# A nanobody against a methionine-rich site on a DUF3617 protein

The site on this DUF3617 domain-containing protein from Hyphomonadaceae posed a mixed chemical problem. Much of it was made of methionines, whose flexible, nonpolar side chains offer plenty of surface but little to fix a partner's orientation. Acidic residues lay along the margins, so a binder had to cover a greasy patch while accommodating charge beside it.

Target sequence: MKFLIAGTTAALFLAGTAYGESLEINPGEWTYTTSGTMEMMGMNMPVPEESETECVTEEDAVFDSDDIADENCELSLTDSTSTSQTYSMMCDAEGTTMTGEVFISVEDGGNSVALTTSMQGETEMGAMQINVNVAGERIGQCQ

Starting nanobody (VHH): QVQLQESGGGLVQPGGSLRLSCAASGTTSVVELYGWYRQAPGKERELVASIFFNDAKIYAESVEGRFTISRDNVKNTLYLQMNSLKPEDTAMYYCRDIIDGSWGQGTQVTVSS

Here is the predicted structure of the unmutated complex.
């Protein structure tokens, strides 16, 4: 099972073909920092923090459900404001089913984005809880 | 989806050793849990060893002390070192991304005199 936050490159969690309402961000050079945890079998395992930088063009300055969906997951919009979206998410792979919630917010007039994913499921090795956070900030014009 | 390809199987005498490899390619996750499974003829597929992204490792009782799972994050390759092999270790061995659910095609290990 793949989730969107799984280190698919540059454009933050891009995957899938799903379509939903979009949030607007300002074009420019953006830095995204990913962090998280996995809990399983009594262990709490922090994911090493990683950062990536990308150029967001005018064409790509719309953040929508296609930017968060992996092809193995279904997203359903459950709440939306002018600056935030909440989705329920279900990912299904052979022998493993994960369900959860994705929350996305845009702040600082379109110059900051936060994405929080909370997923839980069952595997043959037991129950699993995954939490991932992404913080994005516009740092200037693209170069 | 991750794509997995095993290698390193073969025919070996009891007491011998083999090292299996599993090359992973495609989209990968920040949260990873890989495993080696085996299936002997007429039996169900069973988990032999697993490894988390933080290098925590878990072994089936039947192989503990004889088998070692490891991975090379640079090569994105999972390994299973099998020592002191016994005839009951004869099986098709598969690697799996347990979170993704993806399986490799398998590699045969045969332990026979």
């Amino acid at each position: 099972m793949k989730f969107l936050i799984a280190g698919t490159t540059a454009a933050l969690f891009l995957a899938g073909t799903a379509y939903g309402e979009s949030l607007e961000i300002n074009p420019g050079e953006w830095t995204y920092t990913t962090s998280g945890t996995m809990e399983m079998m009594g262990m709490n395992m922090p994911v090493p923090e990683e950062s990536e930088t990308e150029c967001v063009t005018e064409e790509d300055a719309v953040f929508d459900s296609d930017d968060i969906a992996d092809e193995n997951c279904e997203l359903s919009l459950t709440d939306s404001t002018s600056t935030s979206q909440t989705y329920s998410m279900m990912c299904d792979a052979e022998g493993t089913t994960m369900t959860g919630e994705v929350f996305i917010s845009v702040e600082d007039g379109g110059n900051s984005v936060a994405l929080t994913t909370s997923m839980q499921g069952e595997t043959e090795m037991g129950a699993m809880q995954i939490n991932v956070n992404v913080a994005g900030e516009r740092i200037g014009q693209c170069q | 989806q991750v794509q997995l390809q095993e290698s390193g199987g073969g025919l070996v005498q009891p007491g011998g050793s083999l090292r299996l490899s599993c090359a992973a390619s495609g989209t990968t996750s920040v949260v990873e849990l890989y495993g080696w499974y085996r299936q002997a003829p007429g039996k169900e597929r069973e988990l032999v060893a697993s490894i988390f992204f933080n290098d925590a490792k878990i072994y089936a009782e039947s192989v503990e002390g004889r088998f070692t799972i490891s991975r090379d994050n640079v090569k994105n390759t999972l390994y299973l070192q099998m020592n002191s092999l016994k005839p009951e270790d004869t099986a098709m061995y598969y690697c799996r991304d347990i979170i993704d659910g993806s399986w490799g095609q398998g590699t045969q290990v045969t332990v026979s005199s």

All structures and binding changes described here came from a computational model judging predicted interfaces, and none was measured. Residues are numbered sequentially along each chain, not by an antibody scheme. Every replacement was in the nanobody, and each variant was built on and compared with the reference, meaning the best design up to that point.

## CDR2 and the methionine patch

The first variant changed Phe52 to Asp and Phe53 to Ile. Phe52 had rested against target Met38, Met40, Met43, Met45 and Met125, and Phe53 against target Met38, Met45 and Val47. This sequence was predicted to bind far more loosely, and the model could not place it reliably. A carboxylate among methionines is costly to strip of water, though the loss of either ring could also have contributed.

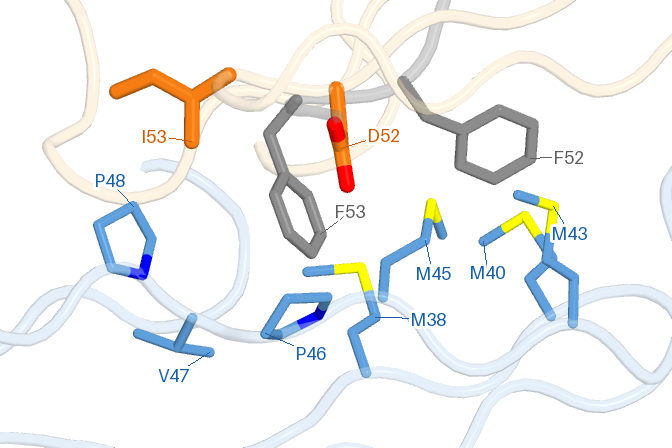
Phe52 to Asp and Phe53 to Ile near target Met38, Met40, Met43, Met45 and Val47, with old side chains gray, new ones orange and target residues blue. Here and below, any dashes link polar atoms that lie close in one sampled model; the description keeps to bonds found in a majority of the models.

Phe52 to Arg was paired with Arg96 to Ser in CDR3, where Arg96 had formed a salt bridge with target Glu124 and a hydrogen bond to the backbone of target Glu94. The pair appeared to compromise predicted binding severely, leaving no dependable pose. Charge of either sign probably suited the methionines poorly, but the removal of the salt bridge was an equally plausible cause.

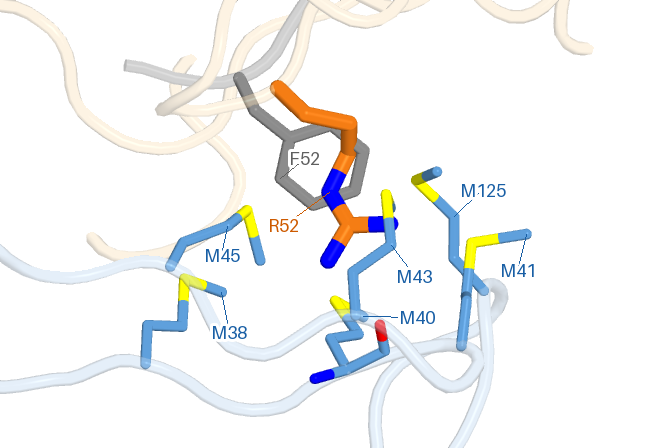
Phe52 to Arg, laid onto the reference pose, with target Met38, Met40, Met41, Met43, Met45 and Met125.

## Nonpolar contacts across the CDRs

In CDR3, Ile98 went to Gln and Ile99 to Glu. Ile98 had touched target Thr123 and hydrogen-bonded through its backbone to target Thr96, while Ile99 lay against target Met38 and Met128. The prediction was much worse, with no trustworthy arrangement of the chains. Both replacements put polar groups where hydrocarbon had been, and Glu looked especially ill-suited to methionine neighbours.

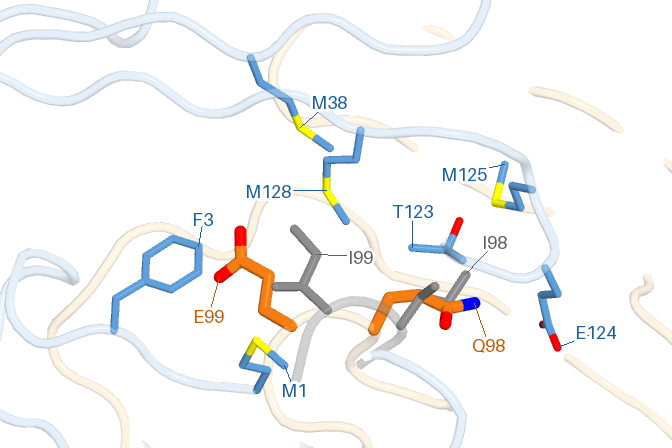
Ile98 to Gln and Ile99 to Glu, laid onto the reference pose, with target Met38, Thr123, Glu124, Met125 and Met128.

Two CDR1 replacements came next, Ser29 to Arg and Leu33 to Tyr. Ser29 had only grazed target Phe3, whereas Leu33 sat against target Met40 and Met125. Predicted affinity fell steeply, and the position of the nanobody became uncertain. Tyr may have been too bulky for the space Leu had filled, although its effect could not be separated from that of Arg.

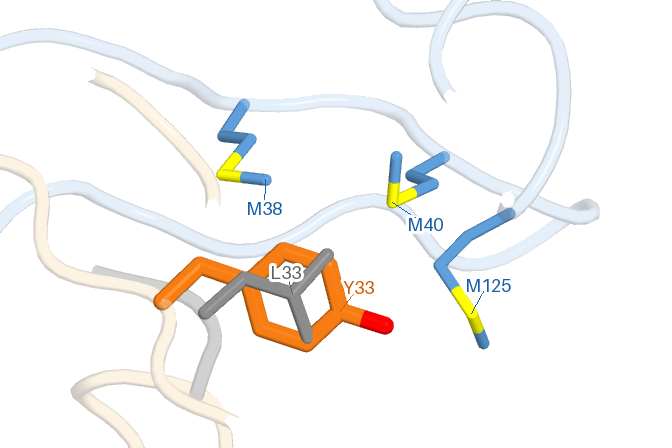
Leu33 to Tyr beside target Met38, Met40 and Met125.

Val30 to Pro in CDR1 was combined with Asn54 to Ile in CDR2. The old residues had contacted target Val47 and Met45, respectively. The resulting sequence was modelled as binding much more weakly, without a credible pose. Both new residues were nonpolar, so loop shape may have been the difficulty: Pro restricts the backbone, and Ile disfavors turn conformations that Asn adopts easily.

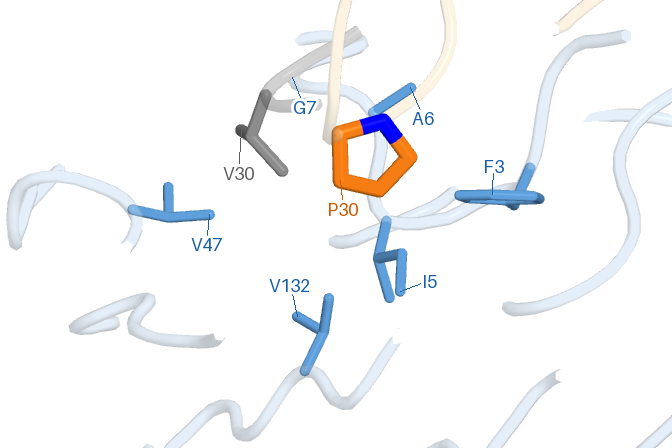
Val30 to Pro, laid onto the reference pose, with target Phe3, Ile5, Val47 and Val132.

Another variant changed Val31 to Ala in CDR1 and Gly101 to Glu in CDR3. Val31 had nestled against target Met38 and Ile130, and Gly101 had skimmed target Ala93 and Glu94. By the calculation, these replacements badly undermined binding, and no convincing complex emerged. Ala could have left a gap, and the new Glu could have been repelled by target Glu94.

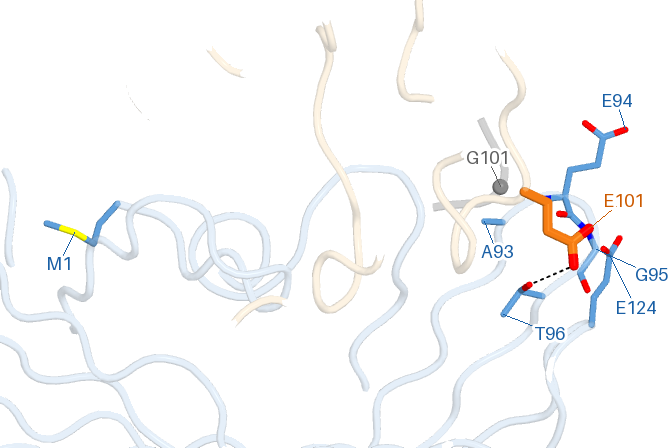
Gly101 to Glu near target Ala93, Glu94, Gly95, Thr96 and Glu124.

## CDR1 and CDR3 beside the target's N-terminus

Ser29 to Thr was tried with Ile99 to Leu, altering the light touch on target Phe3 and the contact with target Met38 and Met128. The predicted verdict was better, and this variant became the reference. Thr29 now leaned on target Lys2, while Leu99 kept both methionines and added target Phe3. Leu branches farther from the backbone than Ile and may have fitted more comfortably, but this pairing alone could not assign the credit.

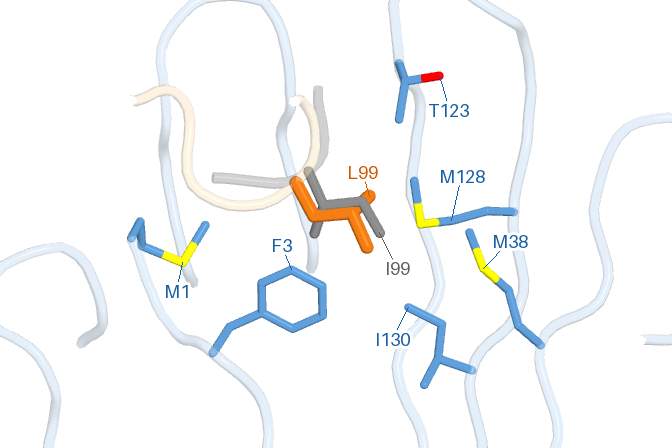
Ile99 to Leu among target Met1, Phe3, Met38, Thr123, Met128 and Ile130.

Thr28, a CDR1 residue in marginal contact with target Lys2, was changed to Ser on its own. The variant showed a loss of predicted affinity and could not be positioned with confidence, so it was dropped. So faint a contact did not explain the result.

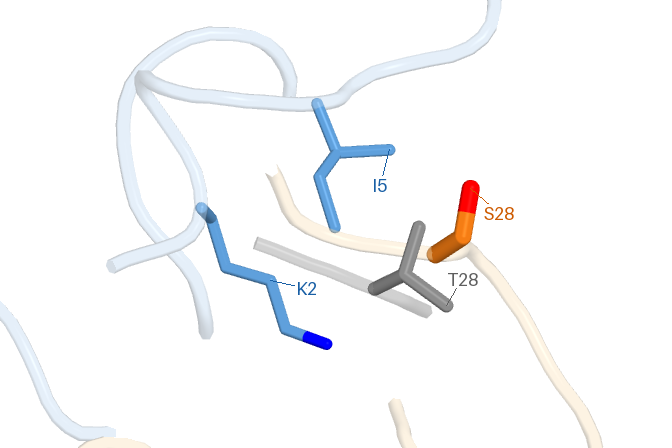
Thr28 to Ser near target Lys2 and Ile5.

Thr28 to Ser then returned together with Asp100 to Arg in CDR3. In the reference, Asp100 had lain against target Met1 and hydrogen-bonded to the backbone of target Met1 and Lys2. This sequence was predicted to bind more tightly, and both replacements were carried forward. Arg100 lay against target Asp70 and formed a salt bridge with it, while Ser28 just brushed target Met1. Thr29 loosened its contact with target Lys2, and binder Asp97 lost its salt bridge to that lysine. Since Ser28 alone had been unfavorable, the gain probably came from Arg100, which traded a hold on the chain's likely mobile end for a charge pair at the acidic margin.

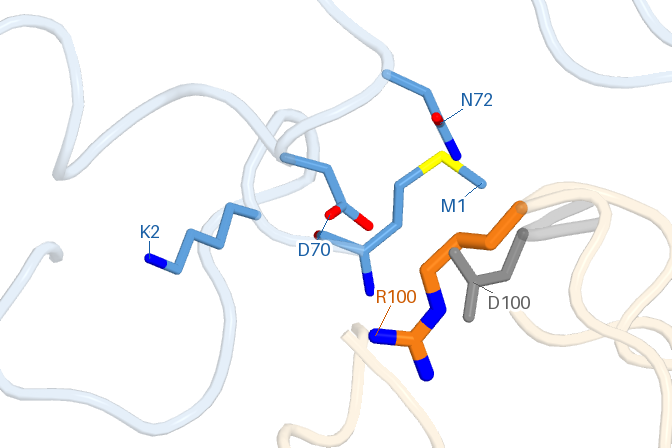
Asp100 to Arg with target Met1, Lys2, Asp70 and Asn72.

## Side chains around the methionine patch

Phe53 was changed to Leu alone. Its ring had spread across target Met38, Met45, Pro46, Val47 and Pro48. The replacement appeared to weaken computed binding greatly, and the model settled on no reliable pose. Leu kept the position nonpolar, which suggested that the flat shape of the ring mattered.

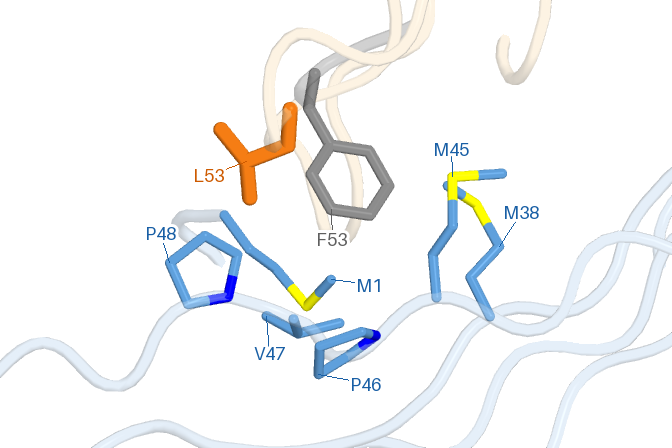
Phe53 to Leu beside target Met38, Met45, Pro46, Val47 and Pro48.

Thr29 and Leu99 were both changed to Val. Thr29 had been at the fringe of target Met1 and Lys2, and Leu99 against target Met38 and Met128. The forecast was far worse, with the binding geometry left unresolved. The shorter Val99 may have failed to reach the methionines, though Val29 could not be excluded as a cause.

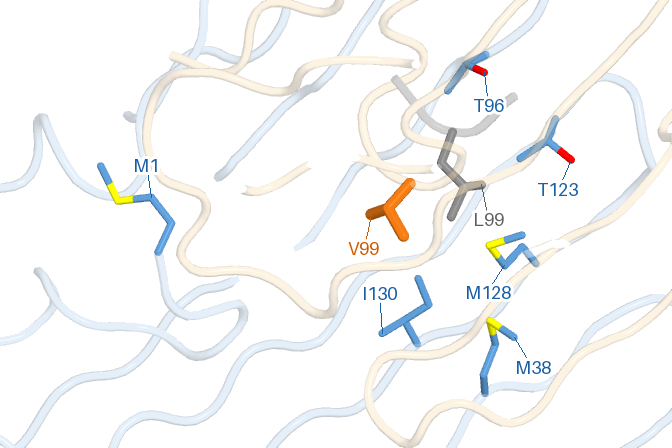
Leu99 to Val with target Met38, Thr96, Thr123, Met128 and Ile130.

Thr29, with the same slight contacts, was next changed to Ala alone. Predicted affinity stayed about level, and the reference kept Thr. Ala29 lightly touched target Phe3, Leu4 and Ile5. Elsewhere, binder Val30 gained contact with target Val132, and binder Gln1 lost a hydrogen bond to target Glu71. The Thr side chain seemed to contribute little in this background.

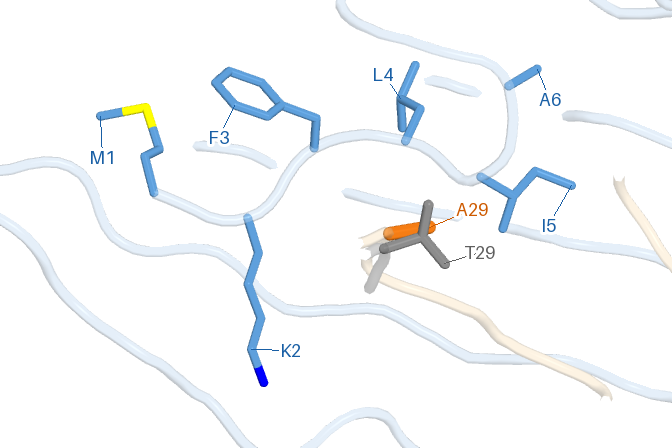
Thr29 to Ala alongside the target segment from Met1 to Ala6.

Leu33 to Phe was combined with Ile58 to Lys in CDR2. Leu33 had contacted target Met40 and Met125, and Ile58 target Met41. The sequence was expected to bind far less tightly, and its placement was unreliable. As with Tyr, a ring at position 33 may have crowded the methionines, but Lys58 also brought a charge to a nonpolar contact.

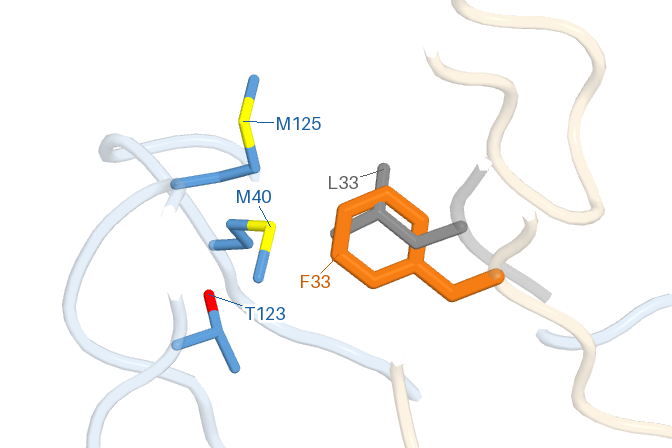
Leu33 to Phe near target Met40, Thr123 and Met125.

## The CDR contacts with target Met38

Leu99, lying against target Met38 and Met128, was returned to Ile with no other replacement. According to the model, this sharply reduced binding. The pose shifted, and Ile99 kept target Met128 but lost Met38. This isolated a preference for Leu in the current background and suggested that Leu had driven the earlier gain alongside Thr29. Branching close to the backbone, shared by Ile and Val, seemed to fit less well here.

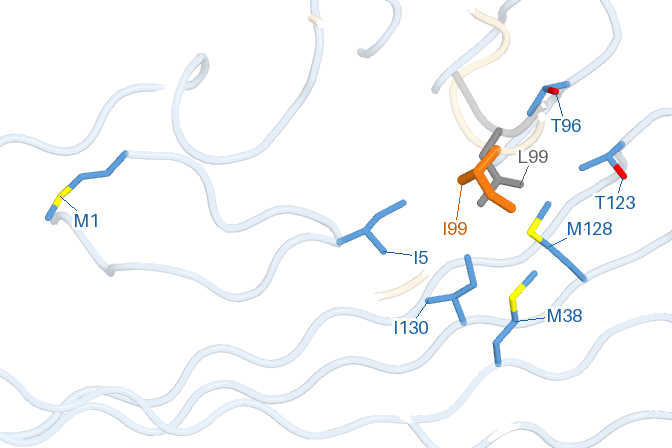
Leu99 to Ile with target Met38, Thr96, Thr123, Met128 and Ile130.

Val31, in contact with target Met38 and Ile130, was changed to Thr. The predicted result was much worse, and no well-supported pose was found. Thr is nearly the shape of Val but has a hydroxyl in place of a methyl. This position therefore seemed to need its full nonpolar surface, which Ala had also reduced.

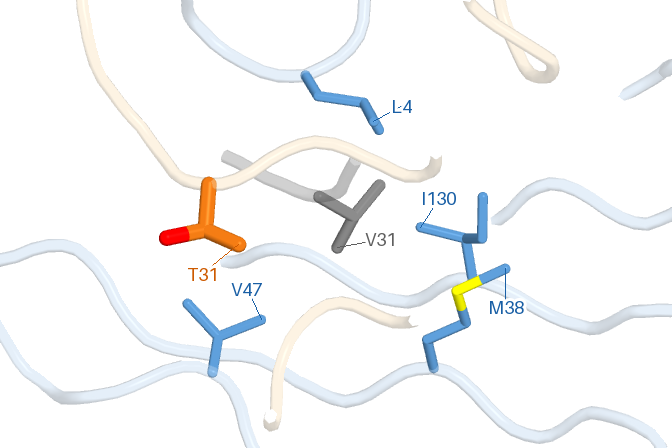
Val31 to Thr, laid onto the reference pose, with target Leu4, Met38, Val47 and Ile130.

Phe53 to Leu was revisited together with Ile58 to Leu. Phe53 had covered target Met38 and the stretch from Met45 to Pro48, and Ile58 had touched target Met41. The variant suffered a large loss of predicted affinity and lacked a dependable pose. Leu53 alone had done the same, so little could be learned about Leu58.

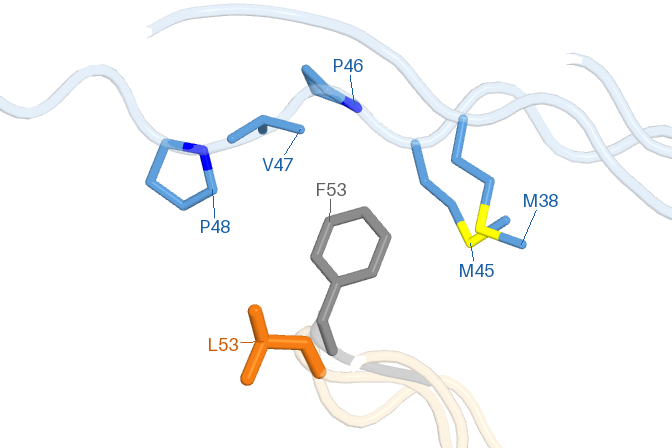
Phe53 to Leu, laid onto the reference pose, with target Met38, Met45, Pro46, Val47 and Pro48.

Phe53, on that same stretch of the target, was then changed to His. The sequence was predicted to bind more tightly and became the reference. His53 kept target Met38, Met45 and Val47, gave up the prolines, and added a hydrogen bond to the backbone of target Met45. Binder Val30 gained target Val132, while binder Phe52 lost target Met125. His probably preserved the flat ring that Leu and Ile lacked while adding a directional bond.

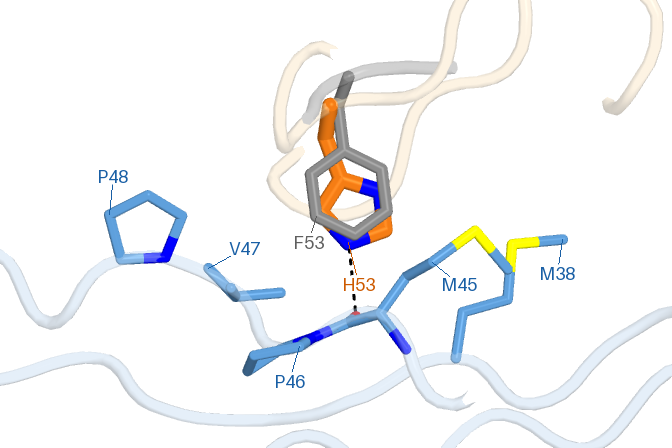
Phe53 to His beside target Met38, Met45, Pro46, Val47 and Pro48.

## The whole interface

The His53 variant was the best design overall. It carried Thr28 to Ser, Ser29 to Thr, Phe53 to His, Ile99 to Leu and Asp100 to Arg. Its predicted binding was far better than that of the starting nanobody, although the modelled interface was only moderately confident.

Final nanobody: QVQLQESGGGLVQPGGSLRLSCAASGTSTVVELYGWYRQAPGKERELVASIFHNDAKIYAESVEGRFTISRDNVKNTLYLQMNSLKPEDTAMYYCRDILRGSWGQGTQVTVSS

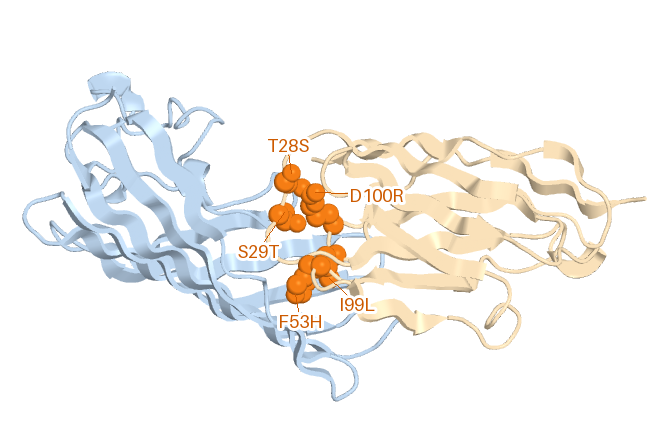
The whole final complex, with the target pale blue, the binder pale orange and side chains that differ from the start as orange spheres.

The predictions favored a closely fitted nonpolar centre. The clearest preferences in the binder were Val31 against target Met38 and Ile130, Leu99 against target Met38 and Met128, and a flat ring at position 53, preferably a His that could bond to the backbone of target Met45. Binder Phe52, Leu33 and Ile58 covered more of the methionines and seemed worth keeping, though they were only replaced in pairs with other residues.

At the acidic margin, the predictions favored binder Arg100 facing target Asp70. The best design also retained hydrogen bonds or salt bridges from binder Arg96 and framework Tyr37 to target Glu124, and from Arg96 and framework Trp103 to target Glu94. Binder position 29 accepted either Thr or Ala.

The replacements to avoid, on these predictions, were Thr at binder position 31, Leu at 53 and Ile at 99. Paired replacements also argued, less directly, against charges facing the methionines and rings at position 33. Even a swap between similar nonpolar side chains could upset the modelled complex, so shape appeared to matter as much as hydrophobicity.